Target, a MoaD/ThiS family protein from a Candidatus Bathyarchaeota archaeon: MEIKVRYFTTLRELAQCVEEEFKLEDDICLEDLIEIIVSKYGDEARRYLYTDENQRIIDPSVRFLINGKDSKVIQGLKTKLKDGDTIAIIPPIGGG

Starting antibody Fv: VH: QVQLVQSGAEVKKPGSSVKVSCKASGGNYILPTASWVRQAPGQGLEWMGGILIDAGLTNYAQKFQGRVTITADESSAYMELSSLRSEDTAVYYCATVLVHAYGNFFGYWGQGTLVTVSS VL: DIQMTQSPSTLSASVGDRVTITCRASQNVARNVAWYQQKPGKAPNLLIYKATNLYTGVPSRFSGSGSGTEFTLTISSLQPDDLATYYCQQRLEGTTFGQGTKVEVK

Computed backbone of the complex, before any changes:
């Protein structure tokens, strides 16, 4: 499946792009995508997205929008991704 | 280094509105976020709201919901507070995040704008 | 709204003293806390971000600790330049500041 990710602030600088496409295997959840991004962009992305780097605990202040909808009102980090989904990674000051 | 320059002090009557501007200086800076924090005389800091500029997403403190509107363009942010009362007399700061400091905390602050609400 | 309760409200100490300021969040905010110093007539300055990280250019006598609901700012050896008001801030959901701690040097 193909997924688009939109970056803001720190992640935009780390990734050096506003938006990126990922070609992923089927049956991937949001939590898996986050680890893929962290693995691609290294320790600085890990320190940004995780509150505990060793335990892969996602920082609760970072919001993830799936097609404009907050993942917390779907299935949170366990939300399954679909072909064509757009994921926006929102820093703490965003709406919502 | 980012500098934030705010509009000048204002004196307002109760029931009116005020609009404070905040501009990033240094030419080509793209302001990523803007938050507005006020401080009444002798009081602490009070967050009013913020905007993620590129996405146009706003988040307002519940106390100010319905009275505050935060807007922005590439290098400037604006805060409008309506239905002013004497207790809105304060210094109003804009702040933005450190892109390189993980956690998006306020590393750059404007000089502050005194708004005085009096009859 | 997440409340941040800061103590003490005012603190008076001598040069060289160890100073401790505490902040309690009304719910678990993980490490989403910062500390700011504000001198009279000036905008706040960031000291500590993400509970424990010293911001660039801040003297090493400043340190932060805590996670969850309890957070501490420590000045290991108070200096005259540390005369200021200190604020904690949560950023898990919106932003809330503590009410401030005014530090006076004897």
């Amino acid at each position: 499946m193909e997924i688009k990710v939109r970056y803001f602030t720190t992640l935009r600088e780390l990734a050096q792009c506003v938006e990126e496409e990922f070609k992923l295997e089927d049956d991937i959840c949001l939590e898996d995508l986050i680890e893929i991004i962290v693995s691609k962009y290294g320790d600085e992305a890990r320190r940004y997205l995780y509150t505990d780097e060793n335990q892969r605990i996602i920082d609760p202040s970072v919001r993830f929008l799936i097609n404009g909808k907050d993942s917390k009102v779907i299935q949170g980090l366990k939300t399954k991704l679909k072909d064509g989904d757009t994921i926006a990674i929102i820093p703490p000051i965003g709406g919502g | 280094q980012v500098q934030l320059v705010q509009s000048g002090a204002e004196v307002k009557k109760p029931g009116s509105s005020v609009k404070v501007s905040c501009k990033a200086s240094g030419g080509n800076y793209i302001l990523p976020t803007a938050s507005w924090v006020r401080q009444a005389p002798g009081q602490g800091l009070e967050w009013m709201g913020g905007i993620l500029i590129d996405a146009g997403l706003t988040n307002y403190a519940q106390k100010f919901q319905g009275r505050v509107t935060i807007t922005a363009d590439e290098s400037s942010a604006y805060m409008e507070l309506s239905s002013l009362r004497s207790e809105d007399t304060a210094v109003y700061y804009c702040a933005t995040v450190l892109v390189h400091a993980y956690g998006n905390f306020f590393g750059y602050w404007g000089q502050g704008t005194l708004v005085t609400v009096s009859s | 709204d997440i409340q941040m309760t800061q103590s003490p409200s005012t603190l008076s100490a001598s040069v060289g003293d160890r100073v401790t300021i505490t902040c309690r969040a009304s719910q678990n905010v993980a490490r989403n806390v910062a500390w700011y110093q504000q001198k009279p007539g000036k905008a706040p300055n960031l000291l500590i971000y993400k509970a424990t990280n010293l911001y660039t250019g801040v003297p090493s006598r400043f340190s932060g600790s805590g996670s969850g609901t309890e957070f501490t700012l420590t000045i290991s050896s108070l200096q005259p330049d540390d005369l200021a008001t200190y604020y904690c801030q949560q950023r898990l959901e919106g932003t809330t500041f503590g009410q401030g701690t005014k530090v006076e040097v004897k």

The site spanned target strands (Arg63, Ile90), helices (Thr10, Arg12, Glu13, Tyr48) and loops (Phe8, Thr9, Asp59 to Ser61, Pro91 to Ile93). Antibody residues are marked VH or VL, unmarked residues are the target's, and numbering is sequential along each chain. All structures here were predicted, and the binding outcomes come from assessing their interfaces, not from measurement. Each round was compared with the reference, the best design so far.

## Round 1: VH L31Y

VH L31Y ranked lower than the starting design. Neither side chain at this CDR-H1 position kept steady contact with the target. VH Pro32 gained packing on Thr9, but VH Asn104 lost its hydrogen bond to Tyr48, suggesting an indirect effect.

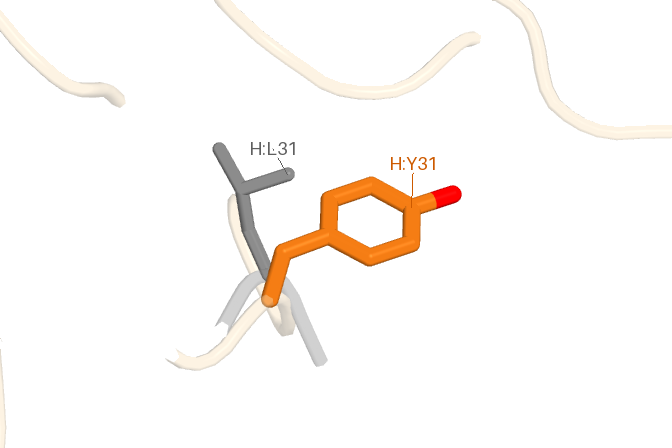
VH L31Y, with no target residue near enough to draw; close-ups show old side chains in gray, new ones in orange and target residues in blue. Dashes in these pictures mark polar contacts in a single prediction; a bond that most other predictions lack is treated as absent in the text.

## Round 2: VL R91Q

VL R91Q left predicted binding about the same and was not kept. In CDR-L3, arginine had packed against Pro92, whereas glutamine only grazed it, Ser61, Gly94 and Gly95. The positive charge appeared dispensable.

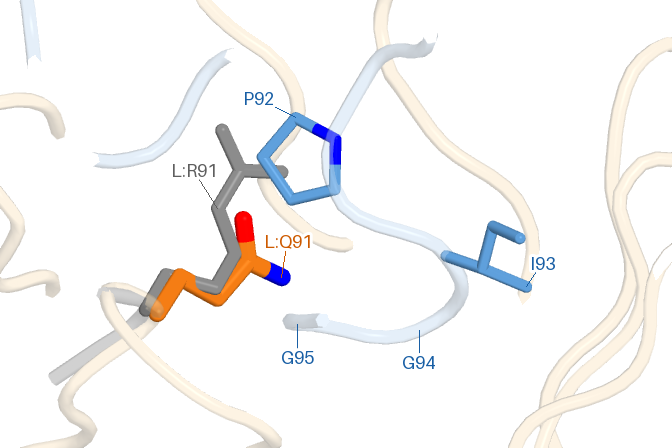
VL R91Q beside Pro92, Ile93, Gly94 and Gly95.

## Round 3: VH D54G + VH F106I

VH D54G + VH F106I was predicted to diminish binding. Glycine in CDR-H2 gave up the aspartate's salt bridge to Arg12 and its packing on Phe8. In CDR-H3, isoleucine rested on Gly95, whereas phenylalanine had covered Ile93. VH Asn104 gained a hydrogen bond to Thr10. The lost charge pair was a plausible cause, but either substitution could have contributed.

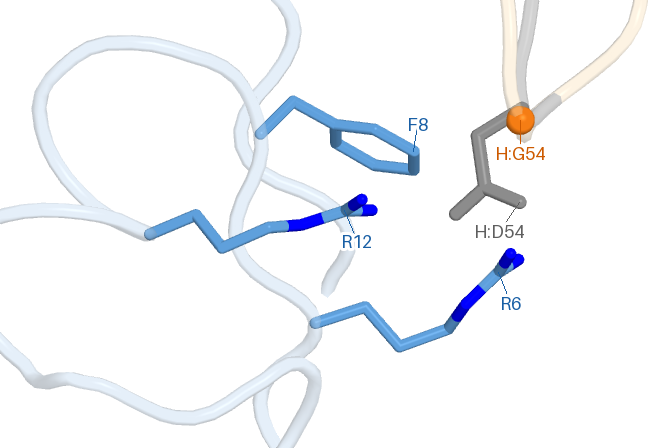
VH D54G near Arg6, Phe8 and Arg12.

## Round 4: VH I51Y + VH A55F + VH L57D + VL K50M

VH I51Y + VH A55F + VH L57D + VL K50M came out far behind, with no reliable placement on the target. VH Ile51 had only brushed Ile93, but VH Ala55 had packed on Phe8 and VH Leu57 on Ile90. VL Lys50 had formed a salt bridge with Asp59 and a hydrogen bond to the Arg47 backbone, both beyond methionine's chemistry. Added bulk, charge on a hydrophobic patch or the missing lysine could each have been responsible.

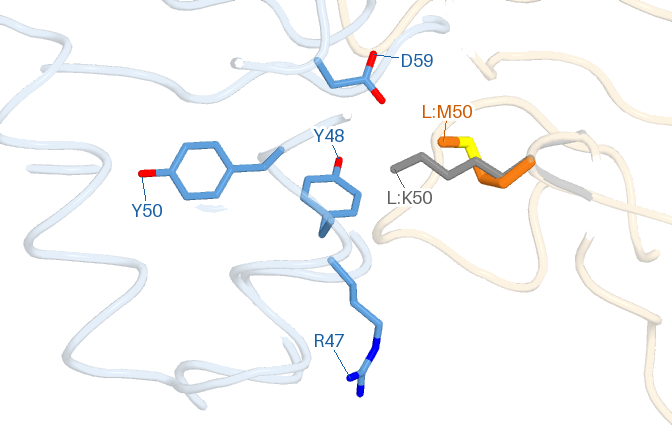
VL K50M laid onto the reference pose, with Arg47, Tyr48, Tyr50 and Asp59.

## Round 5: VH D54I

VH D54I alone was predicted to destabilize the complex severely, and the binding pose became uncertain. Like glycine, isoleucine cannot pair with Arg12. Its branched bulk may also have fitted poorly beside Phe8, which might explain a larger drop than in round 3.

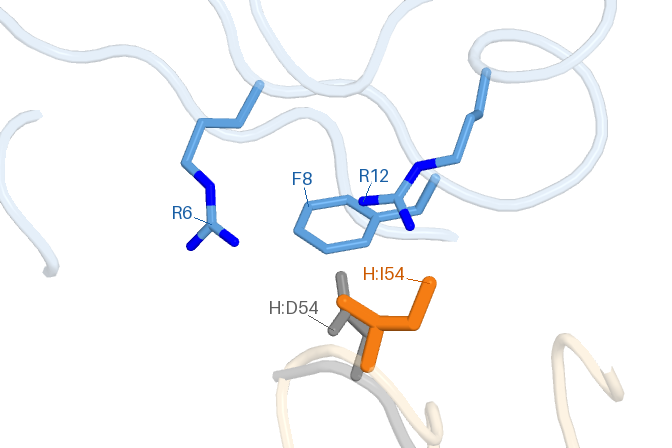
VH D54I near Arg6, Phe8 and Arg12.

## Round 6: VH L52A

With VH L52A, the design ranked far lower and had no dependable pose. This CDR-H2 leucine had lain across Phe8, Ile90 and Pro91. Alanine's methyl group was probably too short to fill that hydrophobic patch.

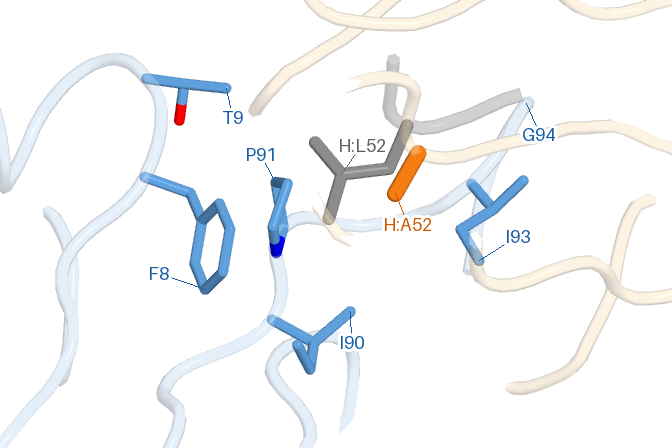
VH L52A among Phe8, Thr9, Ile90, Pro91, Ile93 and Gly94.

## Round 7: VH N104D + VL R91Q

VH N104D + VL R91Q was predicted to boost binding, and both entered the new reference. In CDR-H3, aspartate kept asparagine's hydrogen bonds to Thr9 and Tyr48, added one to Thr10 and packed against Tyr48. VL Gln91 sat on Pro92 as arginine had, while VH Val99 lost its contacts with Thr10 and Glu13.

A carboxylate is a strong acceptor for hydroxyl groups like these. Since VL R91Q alone had been neutral, aspartate was the likelier source of the gain, though the two may have cooperated.

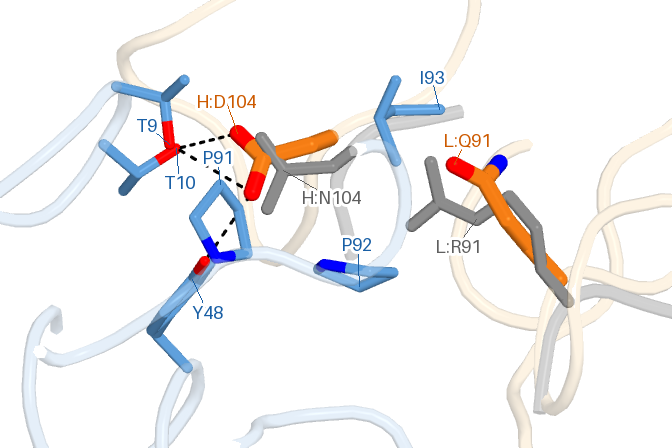
VH N104D + VL R91Q with Thr9, Thr10, Tyr48 and Pro91 to Ile93.

## Round 8: VH T33G + VH V97I

VH T33G + VH V97I came out behind in the prediction. Glycine in CDR-H1 lost threonine's light touch on Thr9, while isoleucine in CDR-H3 packed there as valine had. VH Asp104 shifted its packing from Tyr48 to Thr9. A looser loop or crowding could have been the cause.

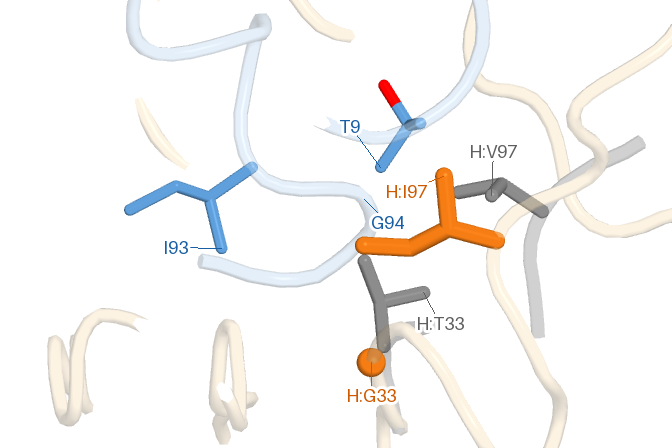
VH T33G + VH V97I near Thr9, Ile93 and Gly94.

## Round 9: VH L31Y

On the updated reference, VH L31Y was again expected to hurt. Tyrosine still made no lasting target contact, although VH Pro32 gained packing on Thr9 and VH Val99 on Glu13. The contacts did not explain the decline.

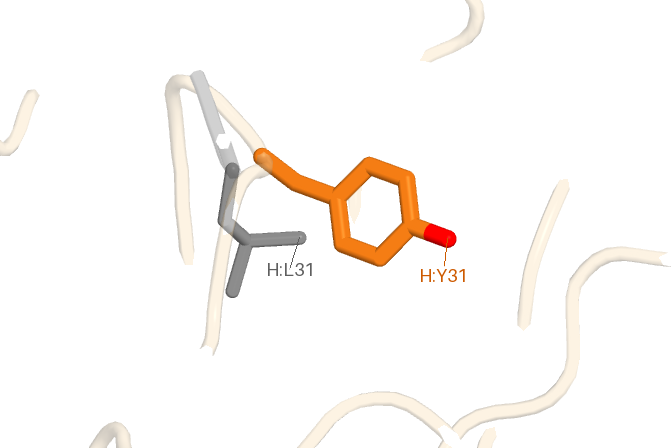
VH L31Y, with no target residue within drawing range.

## Round 10: VH L57Y

VH L57Y ranked lower. Tyrosine packed on Ile90 as leucine had, and VH Asn59 gained contact with Gly96. The flat ring may have matched this strand surface less well than a branched aliphatic side chain.

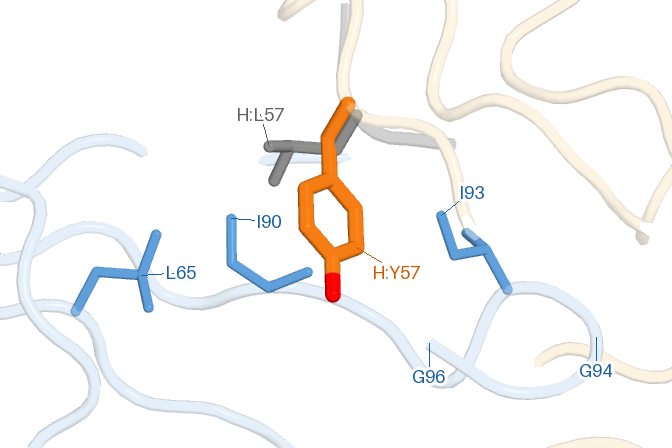
VH L57Y with Leu65, Ile90, Ile93, Gly94 and Gly96.

## Round 11: VL T52S

VL T52S made no appreciable difference to the prediction, so the reference stood. Neither residue at this CDR-L2 position engaged the target steadily, leaving the removed methyl group little apparent role.

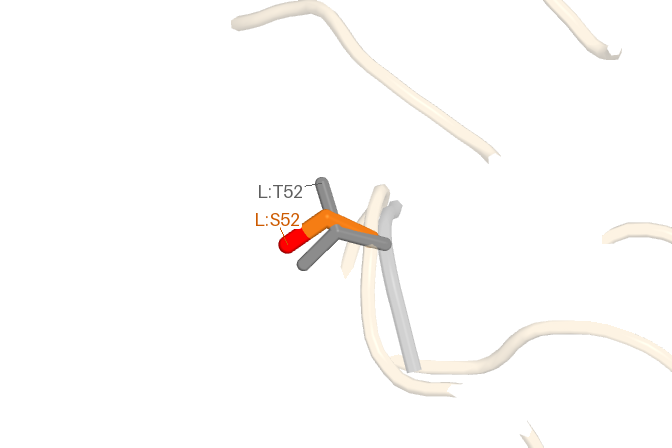
VL T52S, with no target residue close enough to show.

## Round 12: VH V97E

VH V97E was predicted to destabilize the complex. Glutamate kept valine's packing on Thr9 and also reached Ile93, but found no salt bridge or hydrogen bond on the target. Shielding an unpaired charge from water probably cost more than the extra contact returned.

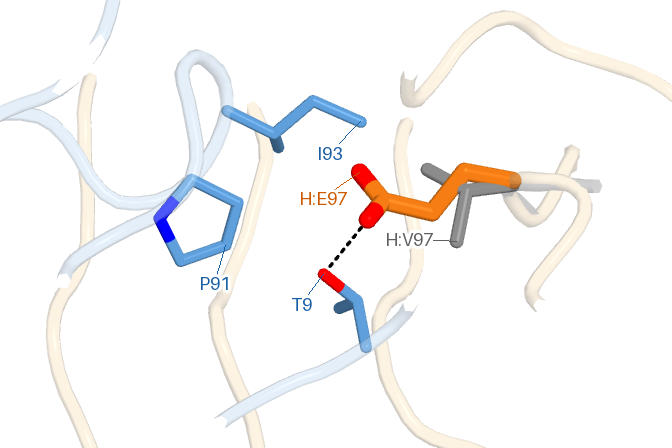
VH V97E beside Thr9, Pro91 and Ile93.

## Round 13: VH I53P + VH G103S + VL V29I + VL L92V

VH I53P + VH G103S + VL V29I + VL L92V ranked higher, and all were carried forward. VH Ser103 made a backbone hydrogen bond to Thr10, which glycine had only skimmed. VH Tyr102 moved from Arg47 onto Thr10 and Glu13. VH Pro53, like the isoleucine before it, stayed off the target, but VH Asp54 gained a backbone hydrogen bond to Arg6. VL Ile29 newly brushed Pro60, and VL Val92 kept leucine's packing on Pro60 but not Ser61.

Introducing proline and replacing glycine both restrict a backbone, so the loops may have been better preorganized. No substitution could be credited individually.

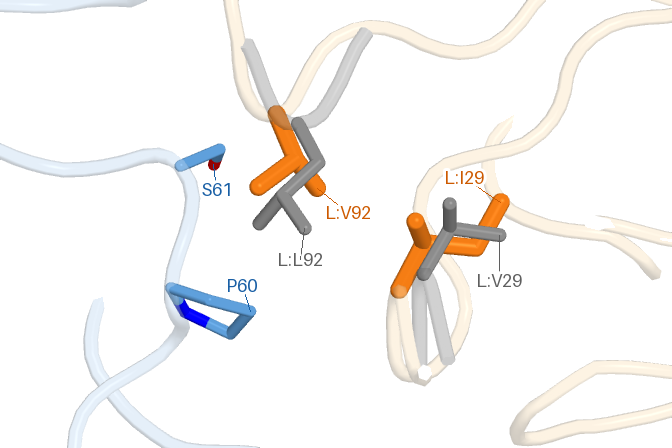
VL V29I + VL L92V beside Pro60 and Ser61.

## Round 14: VH G50N + VH D104F

VH G50N + VH D104F was predicted to diminish binding sharply. In CDR-H2, asparagine hydrogen-bonded to the backbone of Ile93, which glycine had scarcely reached. Phenylalanine packed on Thr9, Tyr48, Pro91 and Pro92 but forfeited aspartate's hydrogen bonds to Thr9, Thr10 and Tyr48. VH Tyr102 also left Glu13 and Leu14. Although VL Gln91 gained bonds to the target backbone, the lost polar network probably mattered more; the asparagine's share remained unknown.

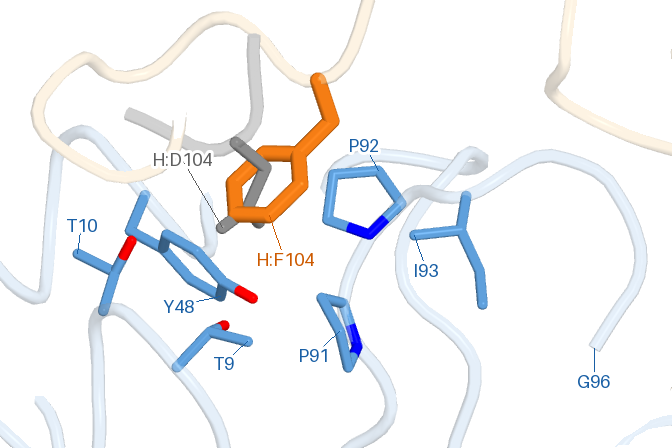
VH D104F among Thr9, Thr10, Tyr48, Pro91 to Ile93 and Gly96.

## Round 15: VH S103G + VL I29V + VL Q91H + VL V92L

VH S103G + VL I29V + VL Q91H + VL V92L ranked lower. VH Gly103 lost the backbone bond to Thr10, VH Tyr102 returned to Arg47, and VH His100 lost its hydrogen bond to Glu13. VL Val29 withdrew from Pro60, VL Leu92 regained Ser61, and VL His91 only grazed Pro92, where glutamine had packed. This largely undid round 13, hinting that VH Pro53 was insufficient alone, although the histidine confounded the comparison.

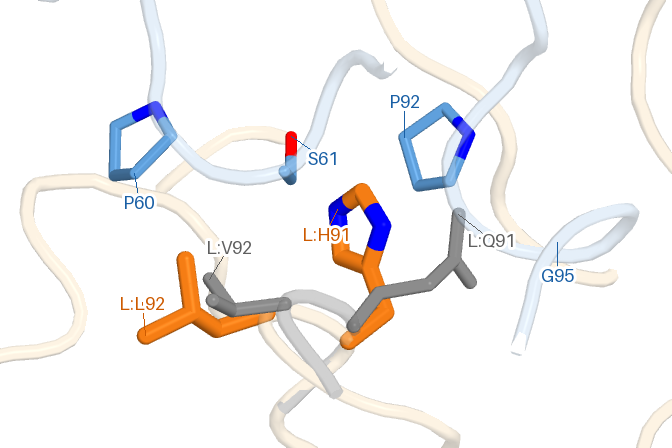
VL Q91H + VL V92L with Pro60, Ser61, Pro92 and Gly95.

## Round 16: VH L98D

VH L98D came out ahead in the prediction and became the reference. Neither residue held a steady target contact, but neighboring VH Val99 regained packing on Glu13. That contact had also appeared in lower-ranked variants, so it was an incomplete explanation. Aspartate may have favored a suitable CDR-H3 shape.

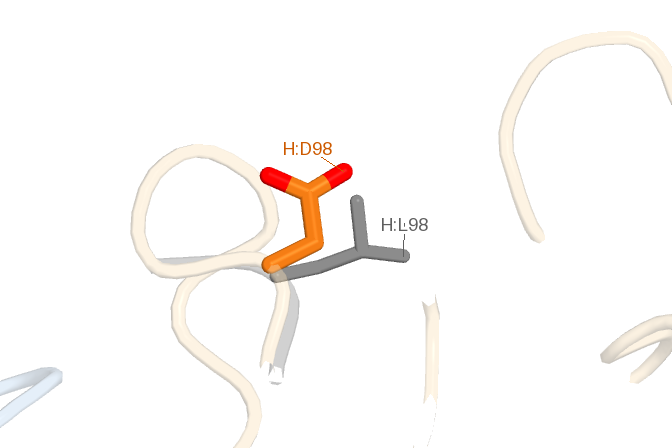
VH L98D, with no target residue near enough to appear.

## Round 17: VH Y102M

VH Y102M ranked level with the reference and was not adopted. Methionine kept tyrosine's packing on Thr10, Glu13 and Leu14, though contact with Glu44 and the VH Ser103 bond to Thr10 disappeared. This helical surface apparently accepted a long nonpolar side chain in place of a ring.

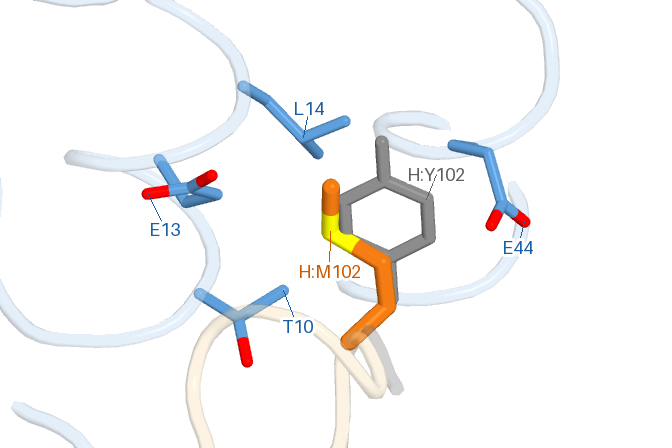
VH Y102M against Thr10, Glu13, Leu14 and Glu44.

## What the predictions favor

The best design came from round 16 and ranked far above the start, with a confidently predicted interface. It carried VH I53P + VH L98D + VH G103S + VH N104D + VL V29I + VL R91Q + VL L92V.

Final sequence: VH: QVQLVQSGAEVKKPGSSVKVSCKASGGNYILPTASWVRQAPGQGLEWMGGILPDAGLTNYAQKFQGRVTITADESSAYMELSSLRSEDTAVYYCATVDVHAYSDFFGYWGQGTLVTVSS VL: DIQMTQSPSTLSASVGDRVTITCRASQNIARNVAWYQQKPGKAPNLLIYKATNLYTGVPSRFSGSGSGTEFTLTISSLQPDDLATYYCQQQVEGTTFGQGTKVEVK

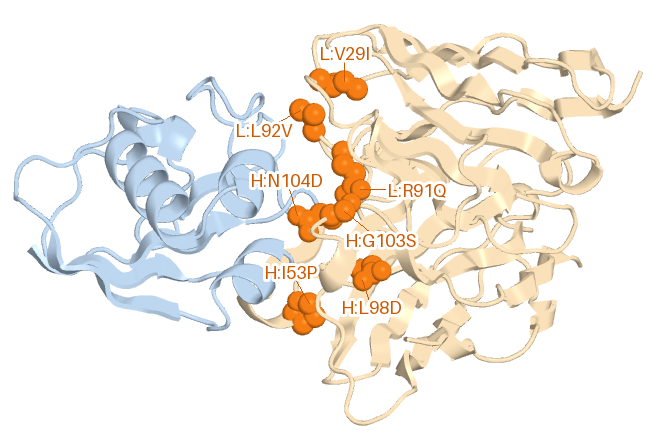
The final complex, with the target pale blue, the binder pale orange and side chains changed from the start as orange spheres.

The predictions favor aliphatic packing on the Phe8, Ile90 and Pro91 patch, supplied by VH Leu52 and VH Leu57, with VH Asp54 alongside to pair with Arg12. They also favor a compact hydrogen-bond acceptor, VH Asp104, facing Thr9, Thr10 and Tyr48, and a small nonpolar VH Val97 against Thr9. VL Asn32 and VL Lys50 supplied polar partners for the Asp59 to Ser61 loop, though neither was tested alone. VH position 102 accepted tyrosine or methionine, and VL position 91 arginine or glutamine.

The modelled outcomes argue against shortening VH Leu52, removing the charge at VH Asp54, placing tyrosine at VH positions 31 or 57, putting an unpaired charge at VH position 97, or trading the hydrogen bonds of VH Asp104 for hydrophobic bulk.